How can an antibody grip a surface where charged and greasy side chains sit side by side? On the DUF2188 domain-containing protein from Solirubrobacter, the site mixes both along strands and adjoining loops, and any charge a binder covers must be compensated for the water it loses. All structures and outcomes here are computed, and none is confirmed by experiment.

Target: MTSAAPLHVIPHRLGTWHVQREGEEEPLSEHGSETEAELAATRDAGGADVFVHDRYERVHIAGCADE

Starting antibody Fv: VH: QVQLVQSGAEVKKPGSSVKVSCKASGGSLSKKAVGWVRQAPGQGLEWVGSVDPLFGTTNYARKFQGRVTITADKSSNIAYMELTSLRFEDTAVYYCARGQIILLTSETTPFTDSLDVWGQGTTVTVSS VL: QSALTQPPSASGSPGQSVTISCTGTYNDNEERIFYSWYQQHAGKVPKLMIFENDKRRSGVPDRFSGSKSGNTASLTVSGLQAEDEADYYCSSYDLSLDELVFGGGTKLTVL

H: and L: mark the binder's heavy and light chains, and target residues have no prefix. Numbering is sequential along each chain. Each round alters the reference, the best design so far.

Q: Round 1 makes H:S30R and H:K32Y in CDR-H1 and H:L54M in CDR-H2. The starting design has no reliable placement, so its contacts are unknown. What happens?

A: The variant comes out ahead in the prediction and becomes the reference. H:R30 forms a salt bridge with D49, H:M54 rests against D49 and I61, and H:Y32 finds no steady partner. The new contacts may anchor the binder, though no single change can be credited.

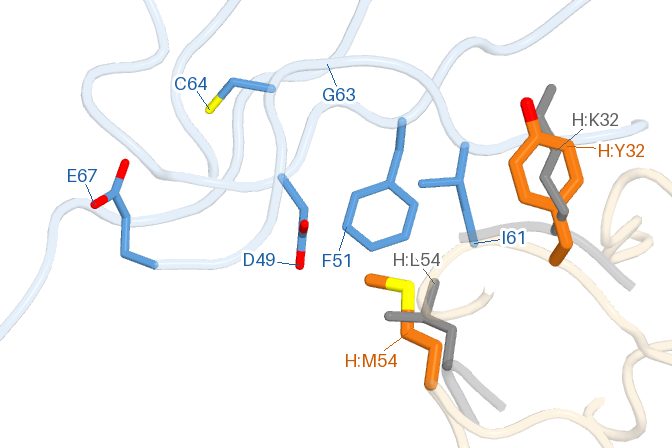
H:L54M and H:K32Y near D49, I61 and C64, with old side chains gray, new ones orange and target residues blue. Only one of the repeated predictions is pictured each time, with dashes for its possible hydrogen bonds; the text follows the consensus of the predictions, so the two can differ.

Q: In CDR-H3, H:D113 forms a salt bridge with R58. What does H:D113R do in round 2?

A: It is predicted to be strongly deleterious, and the binder can no longer be placed with confidence. Reversing the charge probably turns attraction to R58 into repulsion.

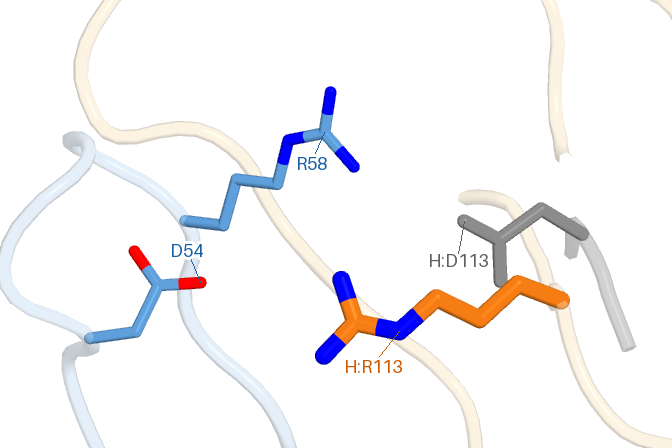
H:D113R beside D54 and R58.

Q: Round 3 combines H:F55L, H:D113N and L:R32E. H:F55 contacts I61, H:D113 pairs with R58, and the L:R32 backbone hydrogen-bonds to R58. How does it fare?

A: Predicted affinity falls sharply, leaving no trustworthy pose. Neutralizing the partner of R58 is a plausible cause, but the other changes may contribute.

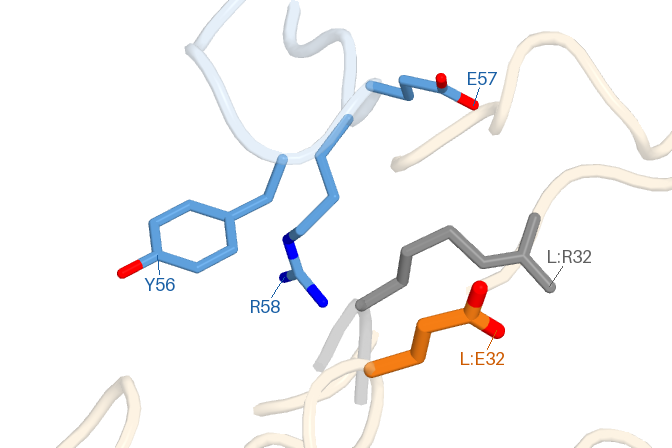
L:R32E overlaid on the reference pose near Y56, E57 and R58.

Q: H:Q100 in CDR-H3 lies against H60. What follows from H:Q100R in round 4?

A: The change is computed to be favorable and is kept. Arginine retains the H60 contact and adds a salt bridge to D66, which apparently outweighs its closeness to the positive R58.

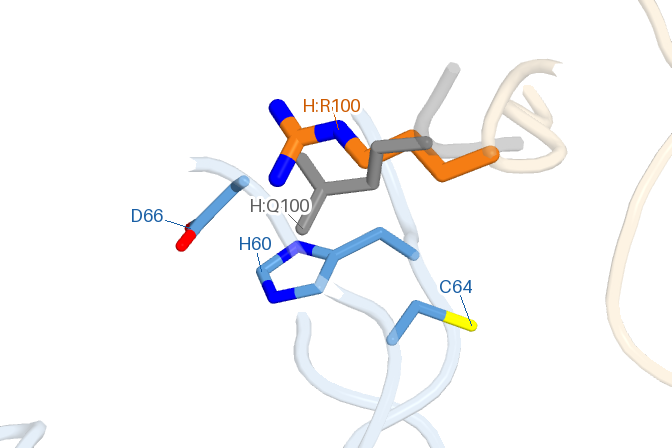
H:Q100R with H60, C64 and D66.

Q: L:N29 in CDR-L1 has no lasting target contact. Does L:N29D matter in round 5?

A: It is predicted to be harmful. The aspartate has no steady partner either, so the contacts do not explain the result.

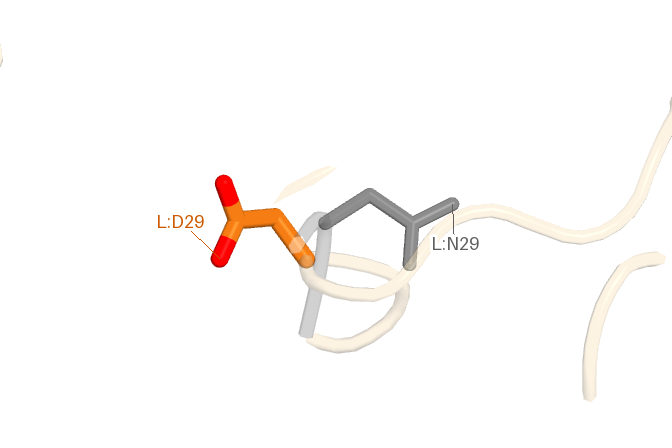
L:N29D, with no target residue close enough to draw.

Q: Round 6 makes H:R100Y, H:F111Y and H:D113M. H:R100 engages H60 and D66, H:F111 grazes R58, and H:D113 pairs with R58. What is the effect?

A: The variant comes out far behind in the prediction, with no dependable pose. Removing charged partners for both D66 and R58 is the likely cost.

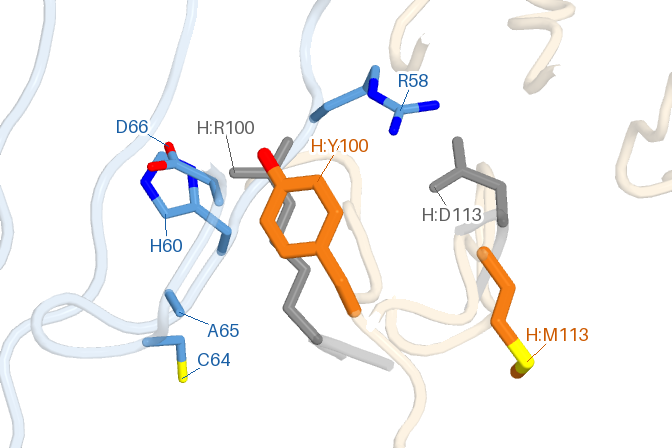
H:R100Y and H:D113M overlaid on the reference pose near R58, H60 and D66.

Q: Round 7 tries L:R32E alone, where the CDR-L1 backbone bonds to R58. Which way does it go?

A: Predicted affinity falls. The backbone bond survives, but heavy-chain contacts rearrange, with H:K31 leaving I61 and H:L103 losing its packing against V59. The added acid may sit poorly near E57.

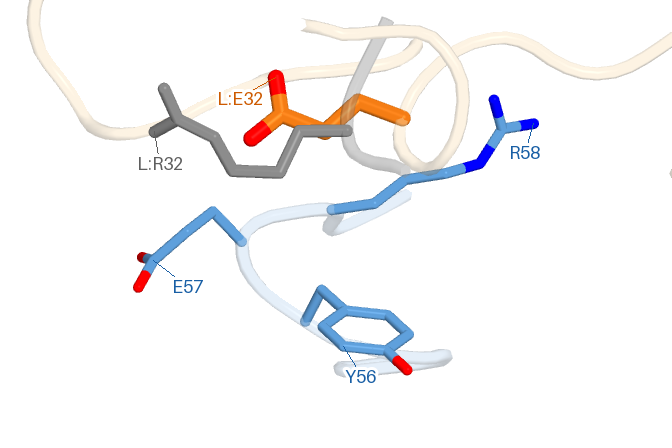
L:R32E beside Y56, E57 and R58.

Q: Round 8 brings H:L103K, H:T105I and L:R57A. H:L103 and H:T105 lie against V59 and E57 respectively, paired backbone to backbone, and H:T105 makes a further hydrogen bond to E57. L:R57 in CDR-L2 touches E67 and bonds to its backbone. What results?

A: The set is computed to be unfavorable. Backbone pairing persists, but the V59 packing, the extra E57 bond and the L:R57 contacts vanish, as does the H:R30 bridge to D49. Any of these losses could matter.

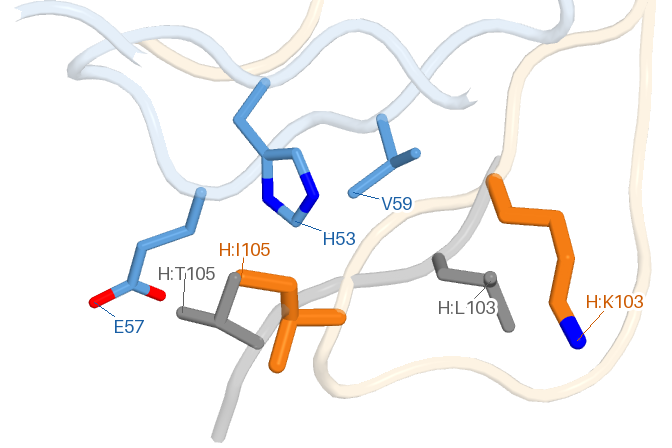
H:T105I and H:L103K with H53, E57 and V59.

Q: Round 9 joins H:T105I and L:R57P, at those same E57 and E67 contacts, with L:D28E, at a position lacking steady contact. How does it compare?

A: It comes out behind in the prediction. L:E28 stays unengaged, isoleucine lacks the hydroxyl to bond with E57, and proline lets go of E67. The lost polar contacts may again be responsible.

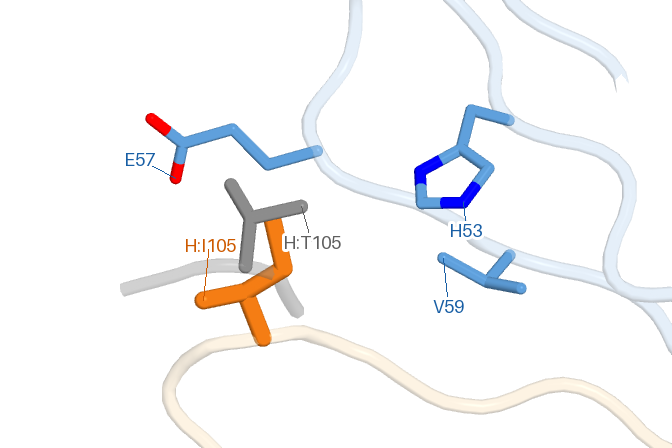
H:T105I near H53, E57 and V59.

Q: Round 10 makes H:Y32K, L:E31D and L:R57P. In the current reference, H:Y32 touches C64 and bonds to the A65 backbone, L:E31 lies against Y56, and L:R57 holds E67. What happens?

A: The combination is predicted to be deleterious. H:K32 only brushes G63 and E67, the shorter L:D31 hardly reaches Y56, and L:P57 loses E67. Thinner packing probably outweighs a new salt bridge from L:K55 to E34.

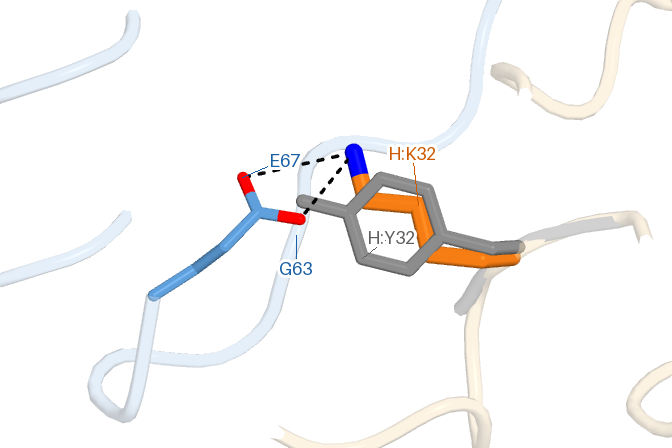
H:Y32K near G63 and E67, with the old binder overlaid on the new pose.

Q: Round 11 combines H:L103I, L:E31Y and L:F34D. H:L103 contacts V59, while in CDR-L1, L:E31 touches Y56 and L:F34 covers Y56 and R58. What is the result?

A: Predicted affinity rises, and this becomes the reference. The pose shifts: L:D34 forms salt bridges with R55 and R58, while H:D113 releases R58. L:Y31 lies against R55 and Y56 and makes a backbone hydrogen bond to R55, and H:I103 keeps only the backbone pairing with V59. An acid serving both arginines plausibly helps, though it is not tested alone.

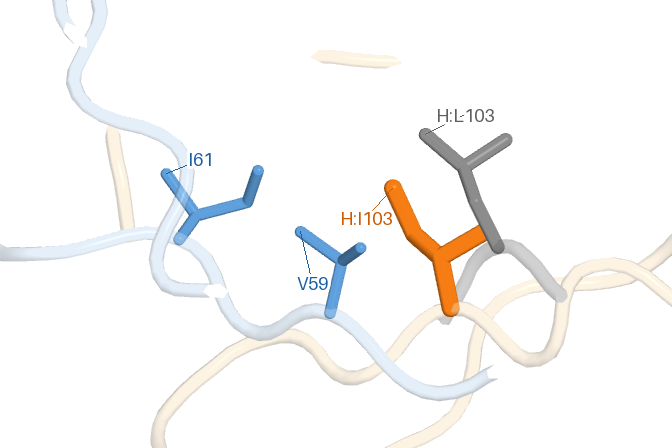
H:L103I with V59 and I61.

Q: Round 12 tries H:L104D, L:D34F and L:Y93F. H:L104 leans on R58, L:D34 bridges R55 and R58, and L:Y93 in CDR-L3 has no steady contact. How does it fare?

A: It is computed to be highly unfavorable. H:D104 still touches R58, L:F34 returns to Y56 and R58, and L:F93 stays unengaged. H:D113 regains R58, but this seems a poor substitute for the light chain's lost salt bridges and backbone bonds.

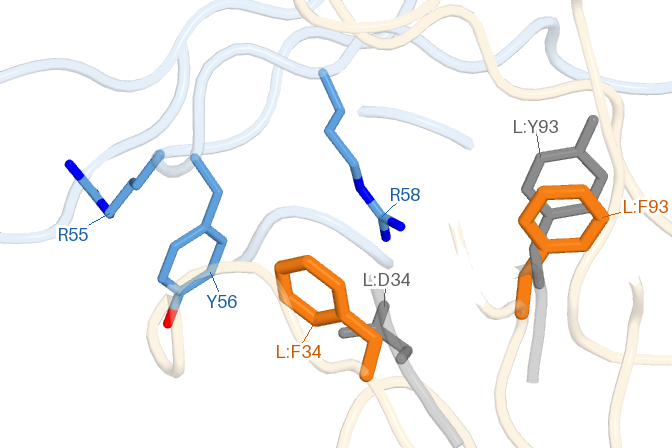
L:D34F and L:Y93F with R55, Y56 and R58.

Q: Round 13 makes H:I101V, H:I103D and L:R32D. The old residues bond through their backbones to I61, V59 and R58 respectively, and H:I101 also nestles against I61. What follows?

A: Predicted affinity falls steeply, and no credible pose remains. Placing a charge beside the nonpolar V59 while trimming the packing at I61 may undermine the strand pairing, and L:D32 may add to the cost.

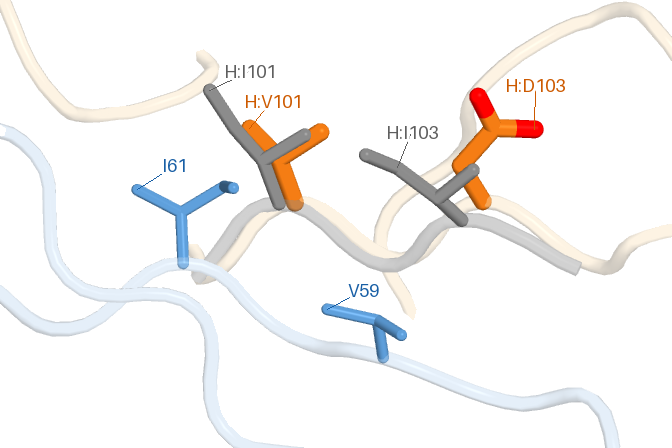
H:I103D and H:I101V overlaid on the reference pose near V59 and I61.

Q: Round 14 brings H:I103Y, L:Y31D and L:D34F. H:I103 pairs with V59, L:Y31 contacts R55 and Y56, and L:D34 bridges both arginines. Which way does it go?

A: It comes out far behind in the prediction. H:Y103 gains packing against F51 and V59, but L:D31 touches only Y56, and L:F34 trades salt bridges for contact with Y56 and R58. The light-chain losses probably dominate.

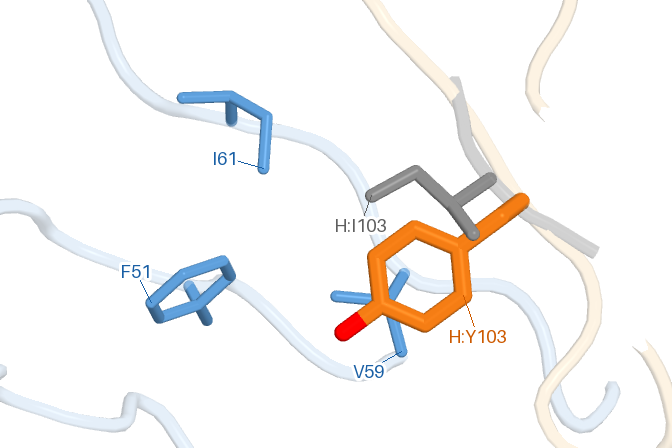
H:I103Y with F51, V59 and I61.

Q: Round 15 combines H:S28T, H:I103Y and L:Y31E. H:S28 in CDR-H1 grazes E67, H:I103 pairs with V59, and L:Y31 contacts R55 and Y56. What is the effect?

A: The set is predicted to be beneficial and is carried forward. H:Y103 keeps the backbone pairing and covers F51 and V59, while L:E31 retains the backbone bond to R55. E67 gains hydrogen bonds from H:Y32 and the H:T28 backbone, plus a salt bridge from H:R98. Fuller packing and a better-held E67 may both contribute, this time with L:D34 in place.

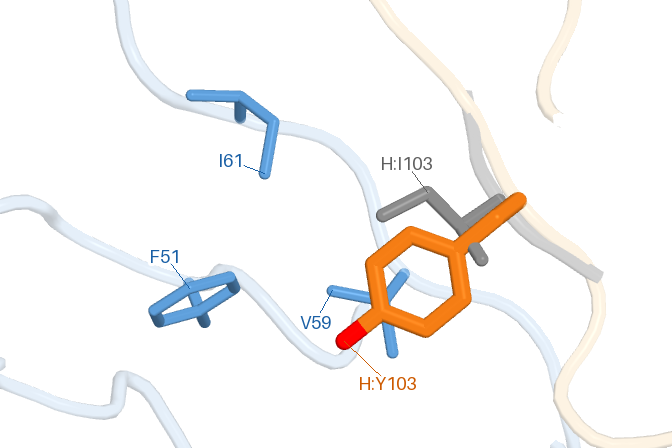
H:I103Y beside F51, V59 and I61.

Q: Round 16 makes H:L104D, H:T105I and L:D34F. H:L104 leans on R58, H:T105 pairs with E57, and L:D34 bridges R55 and R58. How does it compare?

A: It is predicted to be very harmful. H:D104 and H:I105 keep their predecessors' contacts, but L:F34 merely rests against Y56 and R58, and H:Y103 leaves F51. R58 finds other acids in H:D113 and L:E52, which suggests that pairing R58 is not enough by itself.

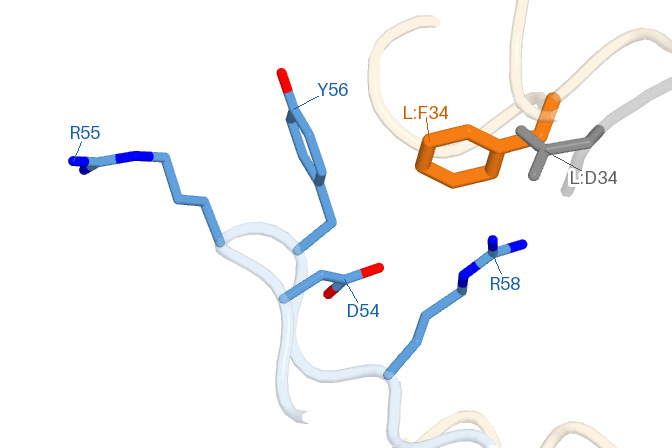
L:D34F with D54, R55, Y56 and R58.

Q: Round 17 joins H:T105I and L:D34F, at those same E57 and arginine contacts, with H:F111Y, at a position now lacking steady contact. What results?

A: Predicted affinity falls greatly. H:I105 adds contact with V59 and H:Y111 skims R58, but the L:D34 salt bridges disappear, along with the backbone bonds from L:E31 and L:R32. L:D34F recurs in several large losses, making it the likeliest cause.

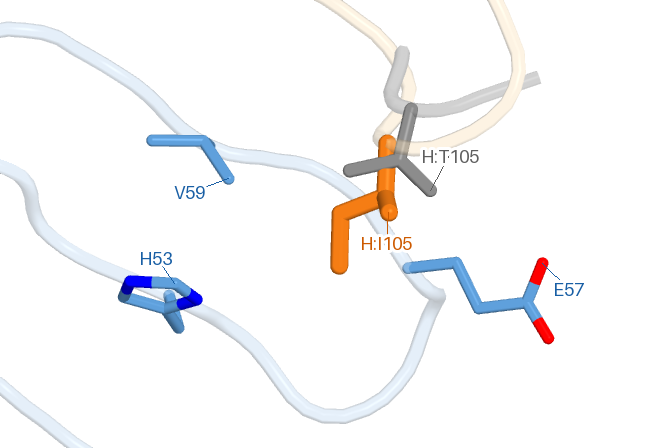
H:T105I beside H53, E57 and V59.

Q: H:L104 lies against R58. What does H:L104D do alone in round 18?

A: It is computed to be strongly unfavorable, and the binder's placement becomes uncertain. Leucine probably covers the hydrocarbon part of the arginine, where a short acid would shed water without pairing well. This change may therefore also contribute to the losses in rounds 12 and 16.

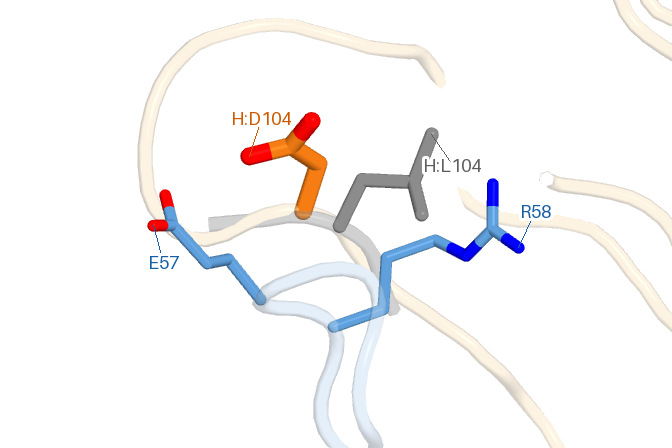
H:L104D with E57 and R58.

The best design is that of round 15, which comes out far ahead of the start in the prediction, with a moderately confident interface. It carries H:S28T, H:S30R, H:K32Y, H:L54M, H:Q100R, H:L103Y and L:F34D, with L:E31 back to its starting identity.

Final design: VH: QVQLVQSGAEVKKPGSSVKVSCKASGGTLRKYAVGWVRQAPGQGLEWVGSVDPMFGTTNYARKFQGRVTITADKSSNIAYMELTSLRFEDTAVYYCARGRIIYLTSETTPFTDSLDVWGQGTTVTVSS VL: QSALTQPPSASGSPGQSVTISCTGTYNDNEERIDYSWYQQHAGKVPKLMIFENDKRRSGVPDRFSGSKSGNTASLTVSGLQAEDEADYYCSSYDLSLDELVFGGGTKLTVL

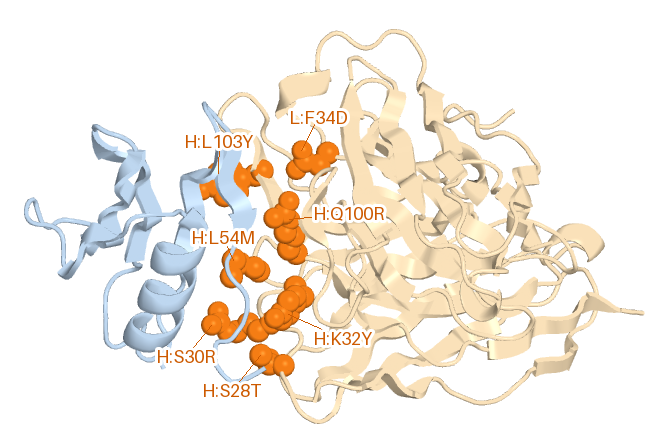
The final complex, with the target pale blue, the binder pale orange and side chains that differ from the start as orange spheres.

The predictions favor a CDR-H3 that pairs backbone to backbone with the target, through H:I101 at I61, H:Y103 at V59 and H:T105 at E57. Uncharged side chains suit this stretch: an aromatic ring over F51 and V59, leucine at H:104 against R58, and threonine beside E57. They also favor an acid at L:34 that reaches both R55 and R58, supported by backbone bonds from L:E31 and L:R32.

Around this core, the preferred design places H:R30 at D49, H:M54 on I61 and H:R100 on H60, while H:T28, H:Y32 and H:R98 hold E67. Single changes argue against acids at H:104, L:29 and L:32, and against arginine at H:113. Combined changes argue, less directly, against charge at H:103, phenylalanine at L:34, isoleucine at H:105 and removing L:R57. An opposite charge nearby is not enough: the predictions favor acids that can form salt bridges with the target's arginines, and nonpolar side chains where the contact is packing.